User: The target is a DUF4387 domain-containing protein from Pseudomonadota: MSTLGEVASHIRSKNAGPFWLTIDVFLPDAASFEKVCAQLSTDEVARRLGAAPASVRRFEIADLAVIKFSLPRPAVQGSVADRDMHGASFALLIGDIELEAG
The starting binder is a nanobody: EVQLVESGGGLVQPGGSLRLSCAASGRTISGYIMAWYRQAPGKGRELVAGISTGGWTDYADSVKGRFTISRDNAKNTLYLQMNSLRPEDTAVYYCAATSMEAIKRSEITGGEFQYWGQGTLVTVSS

A model of the two together, with the target as the first chain:
């Protein structure tokens, strides 16, 4: 049993304008991408982020081996610069998700 | 409730090393996501390094390879080992923590840290 953070080559989160958050999960190859697409639950991602599941959109970008999540930005204290620097903190919320065979 | 107290800051020459400690009290840190932030004069607070409840770590690009975050659950303490320090690392460094269980129960918003230390100053200058 492995976690998303162990399998992904990188997890990046960024503000997308003032109201949106995106999280990119980069996988090292096509096989890992297909596996994670099958094993990673969008509902679990939403729970870890404290977001309503219906508000989280998922995009699977096979050419890049990237799974992208887009959601309304949760309320975050601090300046816009602080929010940009908090990108890694959202990745920390999902890095421990355990992947399971679908 | 959790209280966080940083220590280990000081004046150091470029190329030097420091280890910061963040002692936690009130609750054990094993269920907490923890991070180090820093704020240089006139700038916003920025994430330096974070560690998840399961031990997954992430770093700002500017410190990757030079800084190492770690925690000792038995001592209830978070650490930041800072090597190859540069003048641009000069800042007040803050320890922060938030509960993963509270996030899962929707008691707090993800991406926000509930608890913050008072900070410890690191000055890198000759």
């Amino acid at each position: 049993m492995s976690t998303l953070g162990e399998v992904a080559s990188h997890i990046r989160s960024k503000n997308a304008g003032p109201f949106w958050l995106t999280i990119d999960v980069f996988l090292p190859d096509a096989a890992s991408f297909e596996k994670v697409c099958a094993q990673l639950s969008t509902d679990e991602v939403a729970r870890r982020l404290g977001a309503a599941p219906a508000s989280v959109r998922r995009f699977e970008i096979a050419d890049l081996a990237v799974i992208k999540f887009s959601l309304p930005r949760p309320a975050v204290q601090g300046s816009v610069a602080d929010r940009d620097m908090h990108g890694a903190s959202f990745a920390l919320l999902i890095g421990d998700i355990e992947l399971e065979a679908g | 409730e959790v209280q966080l107290v940083e220590s280990g800051g000081g004046l150091v020459q470029p190329g030097g090393s420091l280890r910061l400690s963040c002692a936690a009290s009130g609750r054990t840190i094993s269920g907490y996501i923890m991070a180090w932030y820093r704020q240089a004069p006139g700038k916003g607070r920025e994430l330096v390094a974070g560690i998840s409840t399961g031990g997954w770590t992430d770093y700002a690009d500017s410190v990757k390879g030079r800084f190492t975050i770690s925690r000792d659950n038995a001592k209830n303490t978070l650490y930041l080992q800072m090597n190859s320090l540069r003048p641009e690392d000069t800042a007040v460094y803050y320890c922060a923590a938030t509960s993963m269980e509270a996030i899962k129960r929707s008691e707090i918003t993800g991406g926000e840290f509930q608890y913050w230390g008072q900070g410890t100053l690191v000055t890198v200058s000759s």
Where do they meet?

Advisor: The site is a patch of helices and loops around the target's L92, L93 and D96. Numbering runs sequentially along each chain, not by an antibody scheme. The binder's I33, in CDR1, rests on the two leucines, while S52, T53 and G54 in CDR2 hydrogen bond to the aspartate. CDR3 reaches across target R48, P74 and S89. All structures and binding effects here come from computation, not measurement.

User: What happens with G54->D in the binder?

Advisor: Computed binding goes down sharply. The backbone of G54 hydrogen bonds to target D96, whereas the variant cannot be placed reliably. The likely cause is repulsion between neighbouring carboxylates. The starting design remains the parent, the best so far, on which the next swap is made.

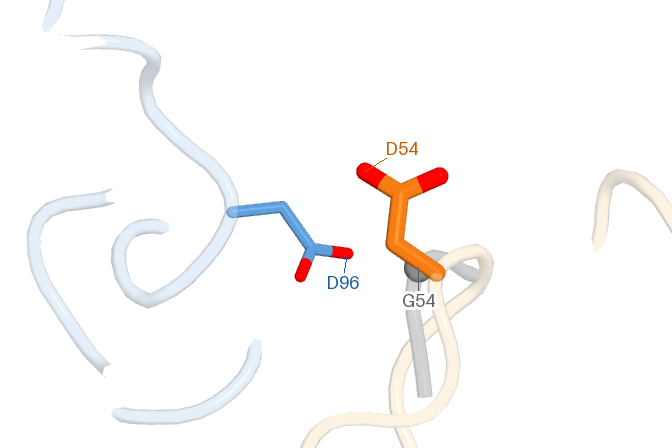
G54->D overlaid on the parent's pose near target D96, with old side chains gray, new ones orange and target residues blue. Throughout, dashed lines are the polar contacts of just the one model drawn; the text follows the consensus of the predictions, so the two can differ.

User: And F113->N, in CDR3?

Advisor: That is a large predicted loss. F113 lies against target S89, and with asparagine the binding arrangement becomes uncertain. A small polar amide probably cannot replace the ring's broad packing surface.

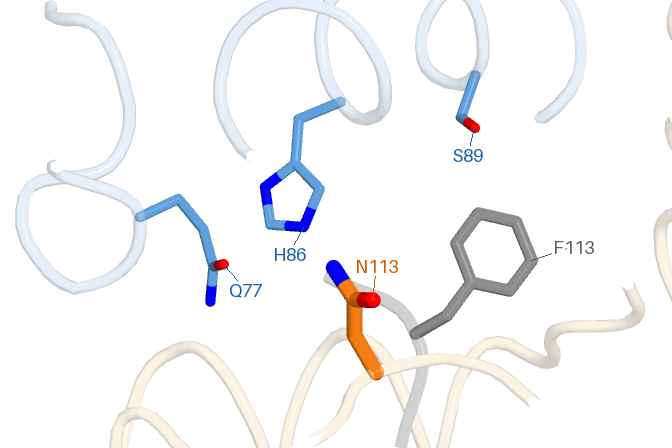
F113->N with target Q77, H86 and S89.

User: What does W56->Y do in CDR2?

Advisor: It is expected to enhance affinity, and the variant becomes the parent. Both rings sit against target G5, I11, A91, L92 and G95, but tryptophan hydrogen bonds to the backbone of G5 and tyrosine to that of I11. Aromatic packing is preserved, and the different bond may suit this parent.

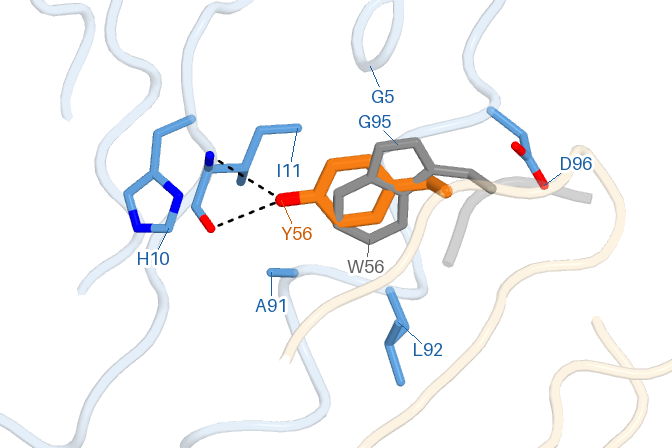
W56->Y among target G5, I11, A91, L92 and G95.

User: How about the binder's G50->F?

Advisor: The modelled interaction gets much weaker. This CDR2 glycine only grazes target L92, and the phenylalanine variant has no dependable placement. There may be no room for a ring here.

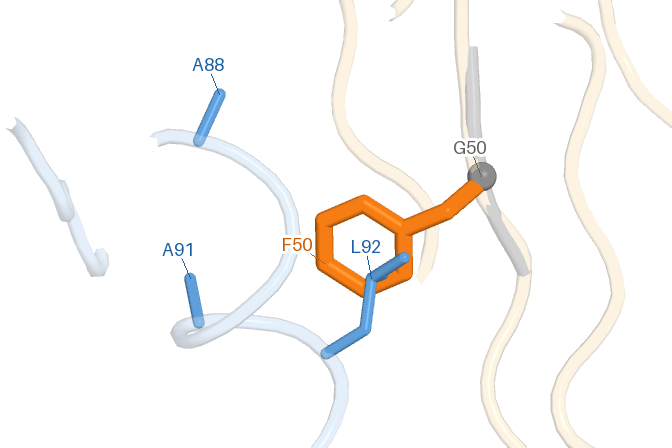
G50->F superimposed on the parent's pose, beside target A88, A91 and L92.

User: What about T109->P in CDR3?

Advisor: Computed binding goes up, and the swap is carried forward. Threonine leans on target P74 and hydrogen bonds to the A75 backbone, while proline merely brushes P74. New contacts appear in the binder's framework, however: Y37 meets target D84, E46 meets target M85, and R45 forms a backbone-to-backbone hydrogen bond with that methionine. Proline's rigidity may settle the loop in a way that helps the framework approach.

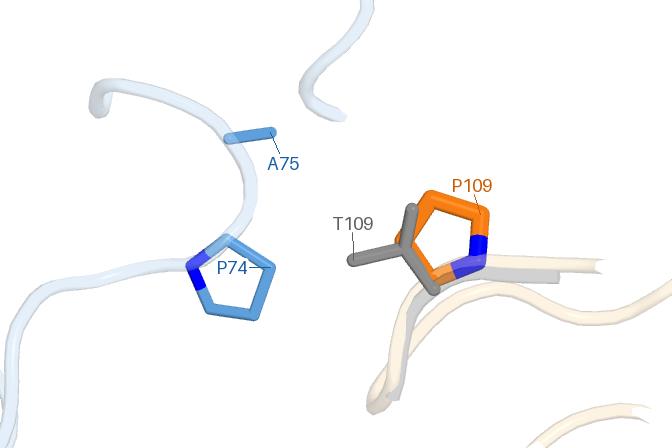
T109->P next to target P74 and A75.

User: And next door, G110->L?

Advisor: This variant is predicted to bind more weakly. Glycine skims target L49, G50, P74, F90 and L93, and leucine presses against L49, P74 and F90. But the binder shifts, the new framework contacts disappear, and its E112 comes near the like-charged target D82. Those costs seem to outweigh the added packing.

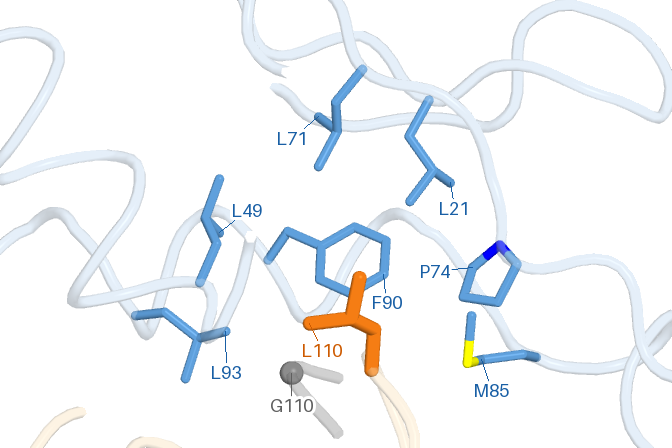
G110->L among target L49, P74, F90 and L93.

User: What does G110->Y give?

Advisor: Computed binding is about unchanged, so the parent keeps glycine. Tyrosine covers a hydrophobic patch of target L21, L49, P74, F90 and L93, while binder R45 and E46 lose hold of target M85. R45 also moves away from the like-charged target R83. A large residue can fit, but the gains and losses appear to cancel.

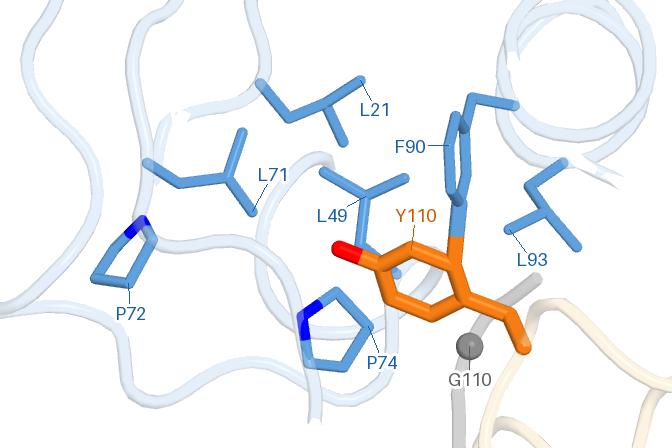
G110->Y with target L21, L49, P74, F90 and L93.

User: How does the trial with G50->L + Y56->T fare?

Advisor: It is expected to reduce affinity greatly. In the parent, binder G50 sits just against target L92, and Y56 supplies ring packing and the bond to target I11. The variant has no trustworthy fit. Crowding at 50 and loss of the ring are both plausible causes, and this trial cannot separate them.

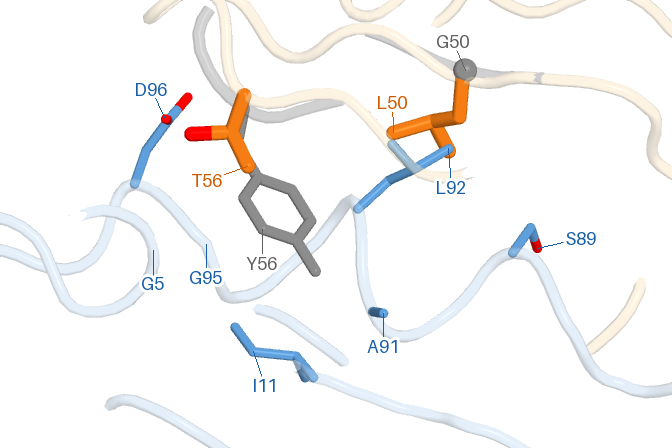
G50->L + Y56->T laid over the parent's pose, with target G5, I11, A91 and L92.

User: And I51->L + G54->L, both in CDR2?

Advisor: The pair is predicted to bind more tightly and becomes the parent. Either residue at 51 hardly reaches target L92. L54 keeps the backbone bond to target D96 and adds side-chain packing on it without bringing a negative charge. Binder Y37 trades its contact with target D84 for a hydrogen bond to S89. The contacts change more at 54 than at 51, but neither swap can be credited alone.

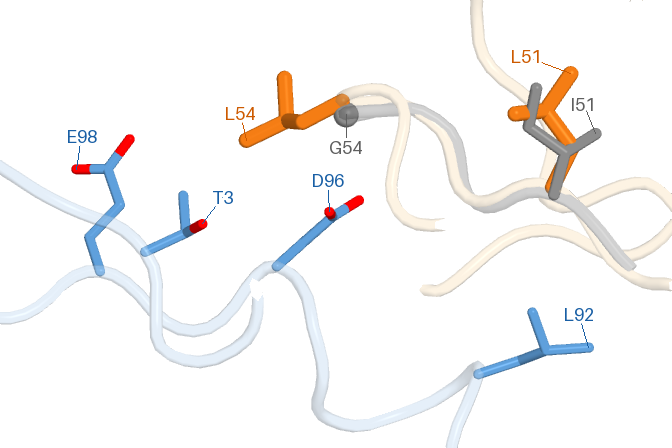
I51->L + G54->L near target T3, L92, D96 and E98.

User: What about L51->W + Y56->T?

Advisor: Computed binding falls steeply. The parent has L51 lightly touching target L92 and Y56 seated between target G5, I11, L92 and G95, whereas the variant's position is unresolved. Both trials containing Y56->T fare badly, which casts suspicion on ring removal, though a bulky W51 could also disturb CDR2.

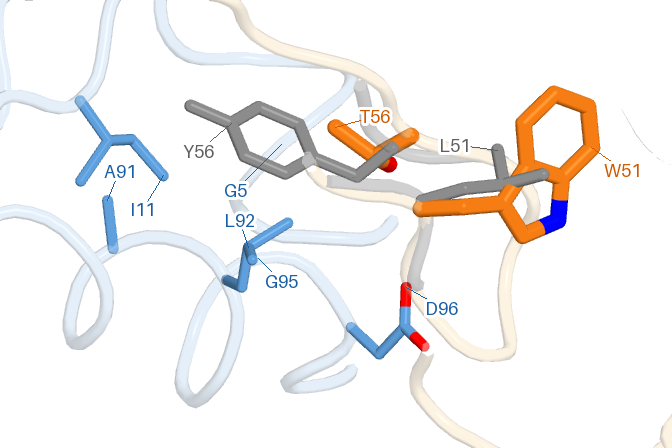
L51->W + Y56->T on the parent's pose, with target G5, I11, L92 and G95.

User: What does M100->I do in CDR3?

Advisor: The modelled interaction holds about steady, and methionine stays. Both side chains contact target R48 and L93, suggesting that another medium-sized hydrophobic residue can do the same job.

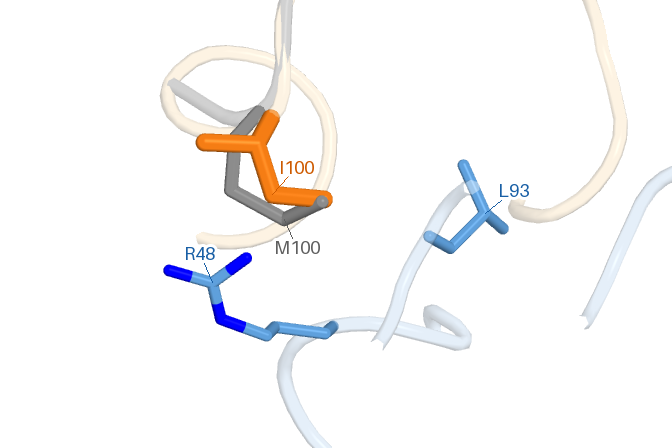
M100->I beside target R48 and L93.

User: And M100->E + I103->T?

Advisor: Together they bring a large predicted loss. E100 exchanges packing on target R48 and L93 for a salt bridge to R48, but also lies close to the negative target D96. T103 still meets target L93, as isoleucine does, with a more polar side chain. Elsewhere, binder Y37 and E46 lose hydrogen bonds to target S89 and H86, although binder L47 and T53 gain contacts. Repulsion and poorer hydrophobic cover may both contribute.

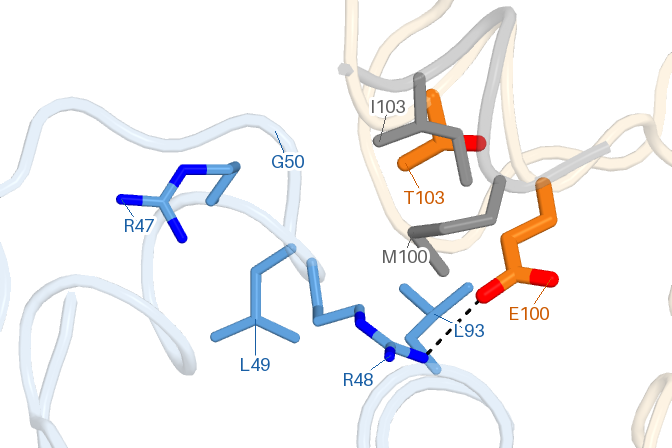
M100->E + I103->T with target R47, R48, L49 and L93.

User: How does G111->S turn out?

Advisor: Computed binding goes down. This CDR3 glycine lightly touches target S89, F90 and L93. Serine fits more closely against target P74 and F90, and binder Y37 regains target D84. These added contacts do not explain the loss.

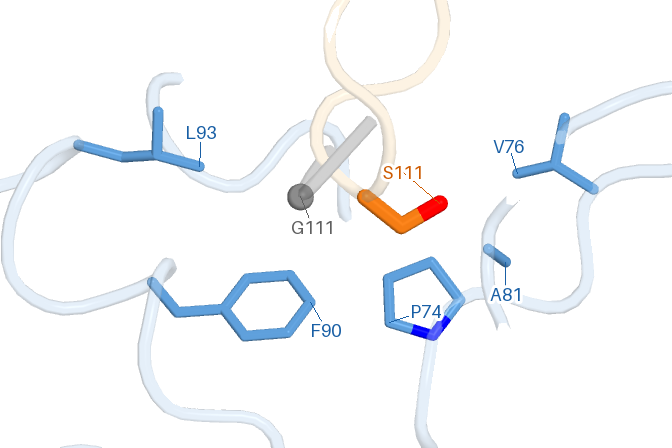
G111->S near target P74, V76, F90 and L93.

User: What about I103->V?

Advisor: It is expected to reduce affinity. Isoleucine reaches from CDR3 to target L93, while the shorter valine makes only glancing contact with target R47 through G50. That extra carbon probably helps cover the leucine.

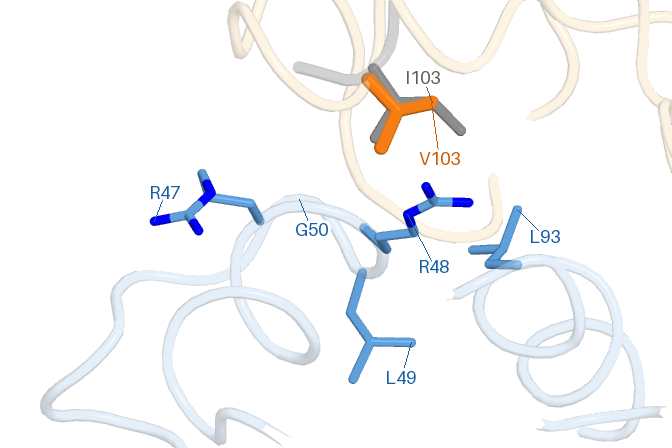
I103->V with target R47, R48, L49, G50 and L93.

User: And Y56->K + G110->T?

Advisor: The modelled interaction becomes far weaker. The swaps replace the ring lying on target I11 and L92 and the glycine skimming target P74 and F90. No credible arrangement emerges, so there are no new contacts to show which swap matters more.

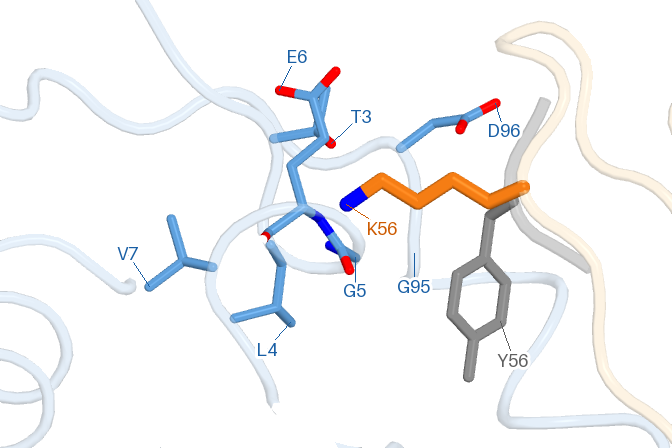
Y56->K overlaid on the parent's pose, near target G5, E6, G95 and D96.

User: What happens with Y56->W in the current parent?

Advisor: Predicted affinity is about the same, so tyrosine stays. Tryptophan keeps the packing on target G5, I11, L92 and G95 and adds A91, but lacks the bond to the I11 backbone. Binder Y37 also picks up target D84. Tyrosine's earlier advantage seems to depend on the rest of the binder, with the aromatic ring as the constant requirement.

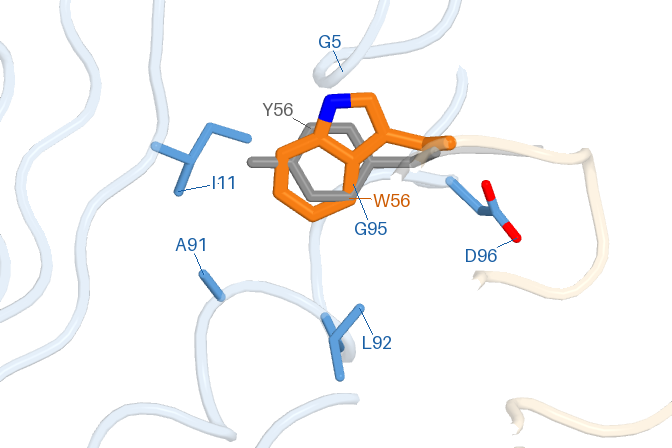
Y56->W among target G5, I11, A91, L92 and G95.

User: How about M100->W?

Advisor: That variant is predicted to bind more weakly. Tryptophan keeps methionine's contact with target R48 but loses L93. Binder K104 also gives up its salt bridge to target E44 and its packing on R47, though it escapes the like charge of R48. The ring may be too bulky to lie where methionine does.

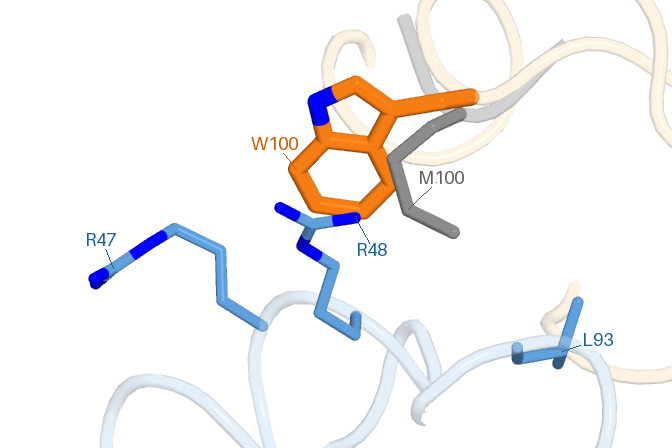
M100->W beside target R47, R48 and L93.

User: And Y56->K by itself?

Advisor: The predicted loss is large. Tyrosine covers target G5, I11, L92 and G95 and bonds to the I11 backbone, while the lysine variant cannot be positioned with confidence. A flexible, charged chain seems a poor match for this flat-lying ring's nonpolar seat. This swap alone could account for the result of Y56->K + G110->T.

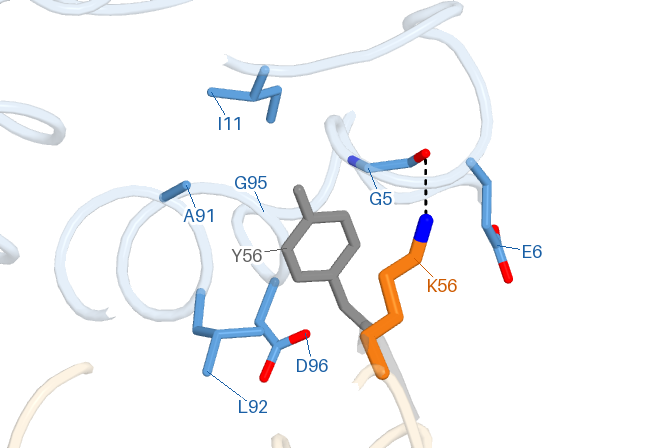
Y56->K with target G5, E6, I11, L92 and G95.

User: What does M100->D do?

Advisor: The modelled interaction gets weaker. Like glutamate, aspartate replaces packing on target R48 and L93 with a salt bridge to R48, close to the negative D96. Binder I103 and G111 gain contacts with target R48, but K104 loses target E44 and R47. The new salt bridge apparently does not repay those costs.

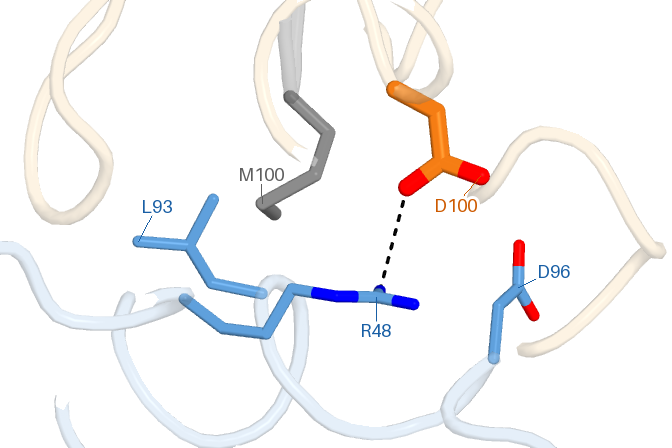
M100->D near target R48, L93 and D96.

User: Which design comes out best overall?

Advisor: The one carrying I51->L + G54->L + W56->Y + T109->P: EVQLVESGGGLVQPGGSLRLSCAASGRTISGYIMAWYRQAPGKGRELVAGLSTLGYTDYADSVKGRFTISRDNAKNTLYLQMNSLRPEDTAVYYCAATSMEAIKRSEIPGGEFQYWGQGTLVTVSS
It is predicted to bind far more tightly than the start, with moderate confidence in the modelled interface.

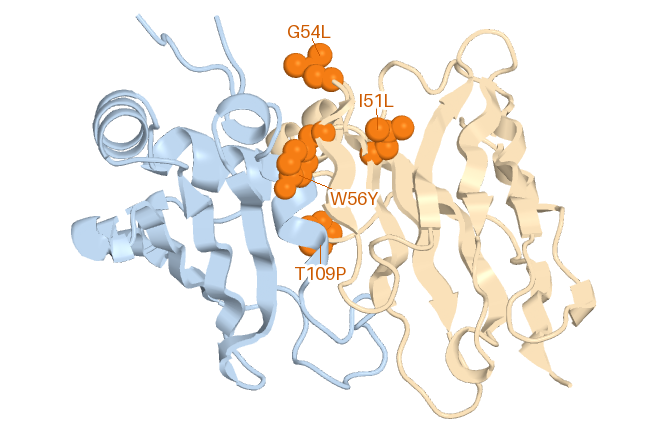
The final complex, with the target pale blue, the binder pale orange and side chains that differ from the start as orange spheres.

User: What does this target want from a binder?

Advisor: The predictions favor hydrophobic cover over target L92 and L93, bordered by hydrogen bonds. In CDR2, that means tyrosine or tryptophan at 56, glycine at 50, and residues 52 to 54 bonding to target D96, with leucines at 51 and 54 favored as a pair. In CDR3, they favor methionine or isoleucine at 100, isoleucine at 103, proline at 109, glycine at 111 and phenylalanine at 113, while 110 accepts glycine or tyrosine. Binder I33, K104 and framework residues Y37, R45, E46 and L47 also contact the target, though no swap tests them.

They disfavor acidic residues at binder 54 or 100, near target D96, along with bulk at 50, tryptophan at 100, leucine at 110 and removal of the rings at 56 or 113. Extra local packing or a new salt bridge does not guarantee a predicted gain, so each swap needs judging across the whole interface.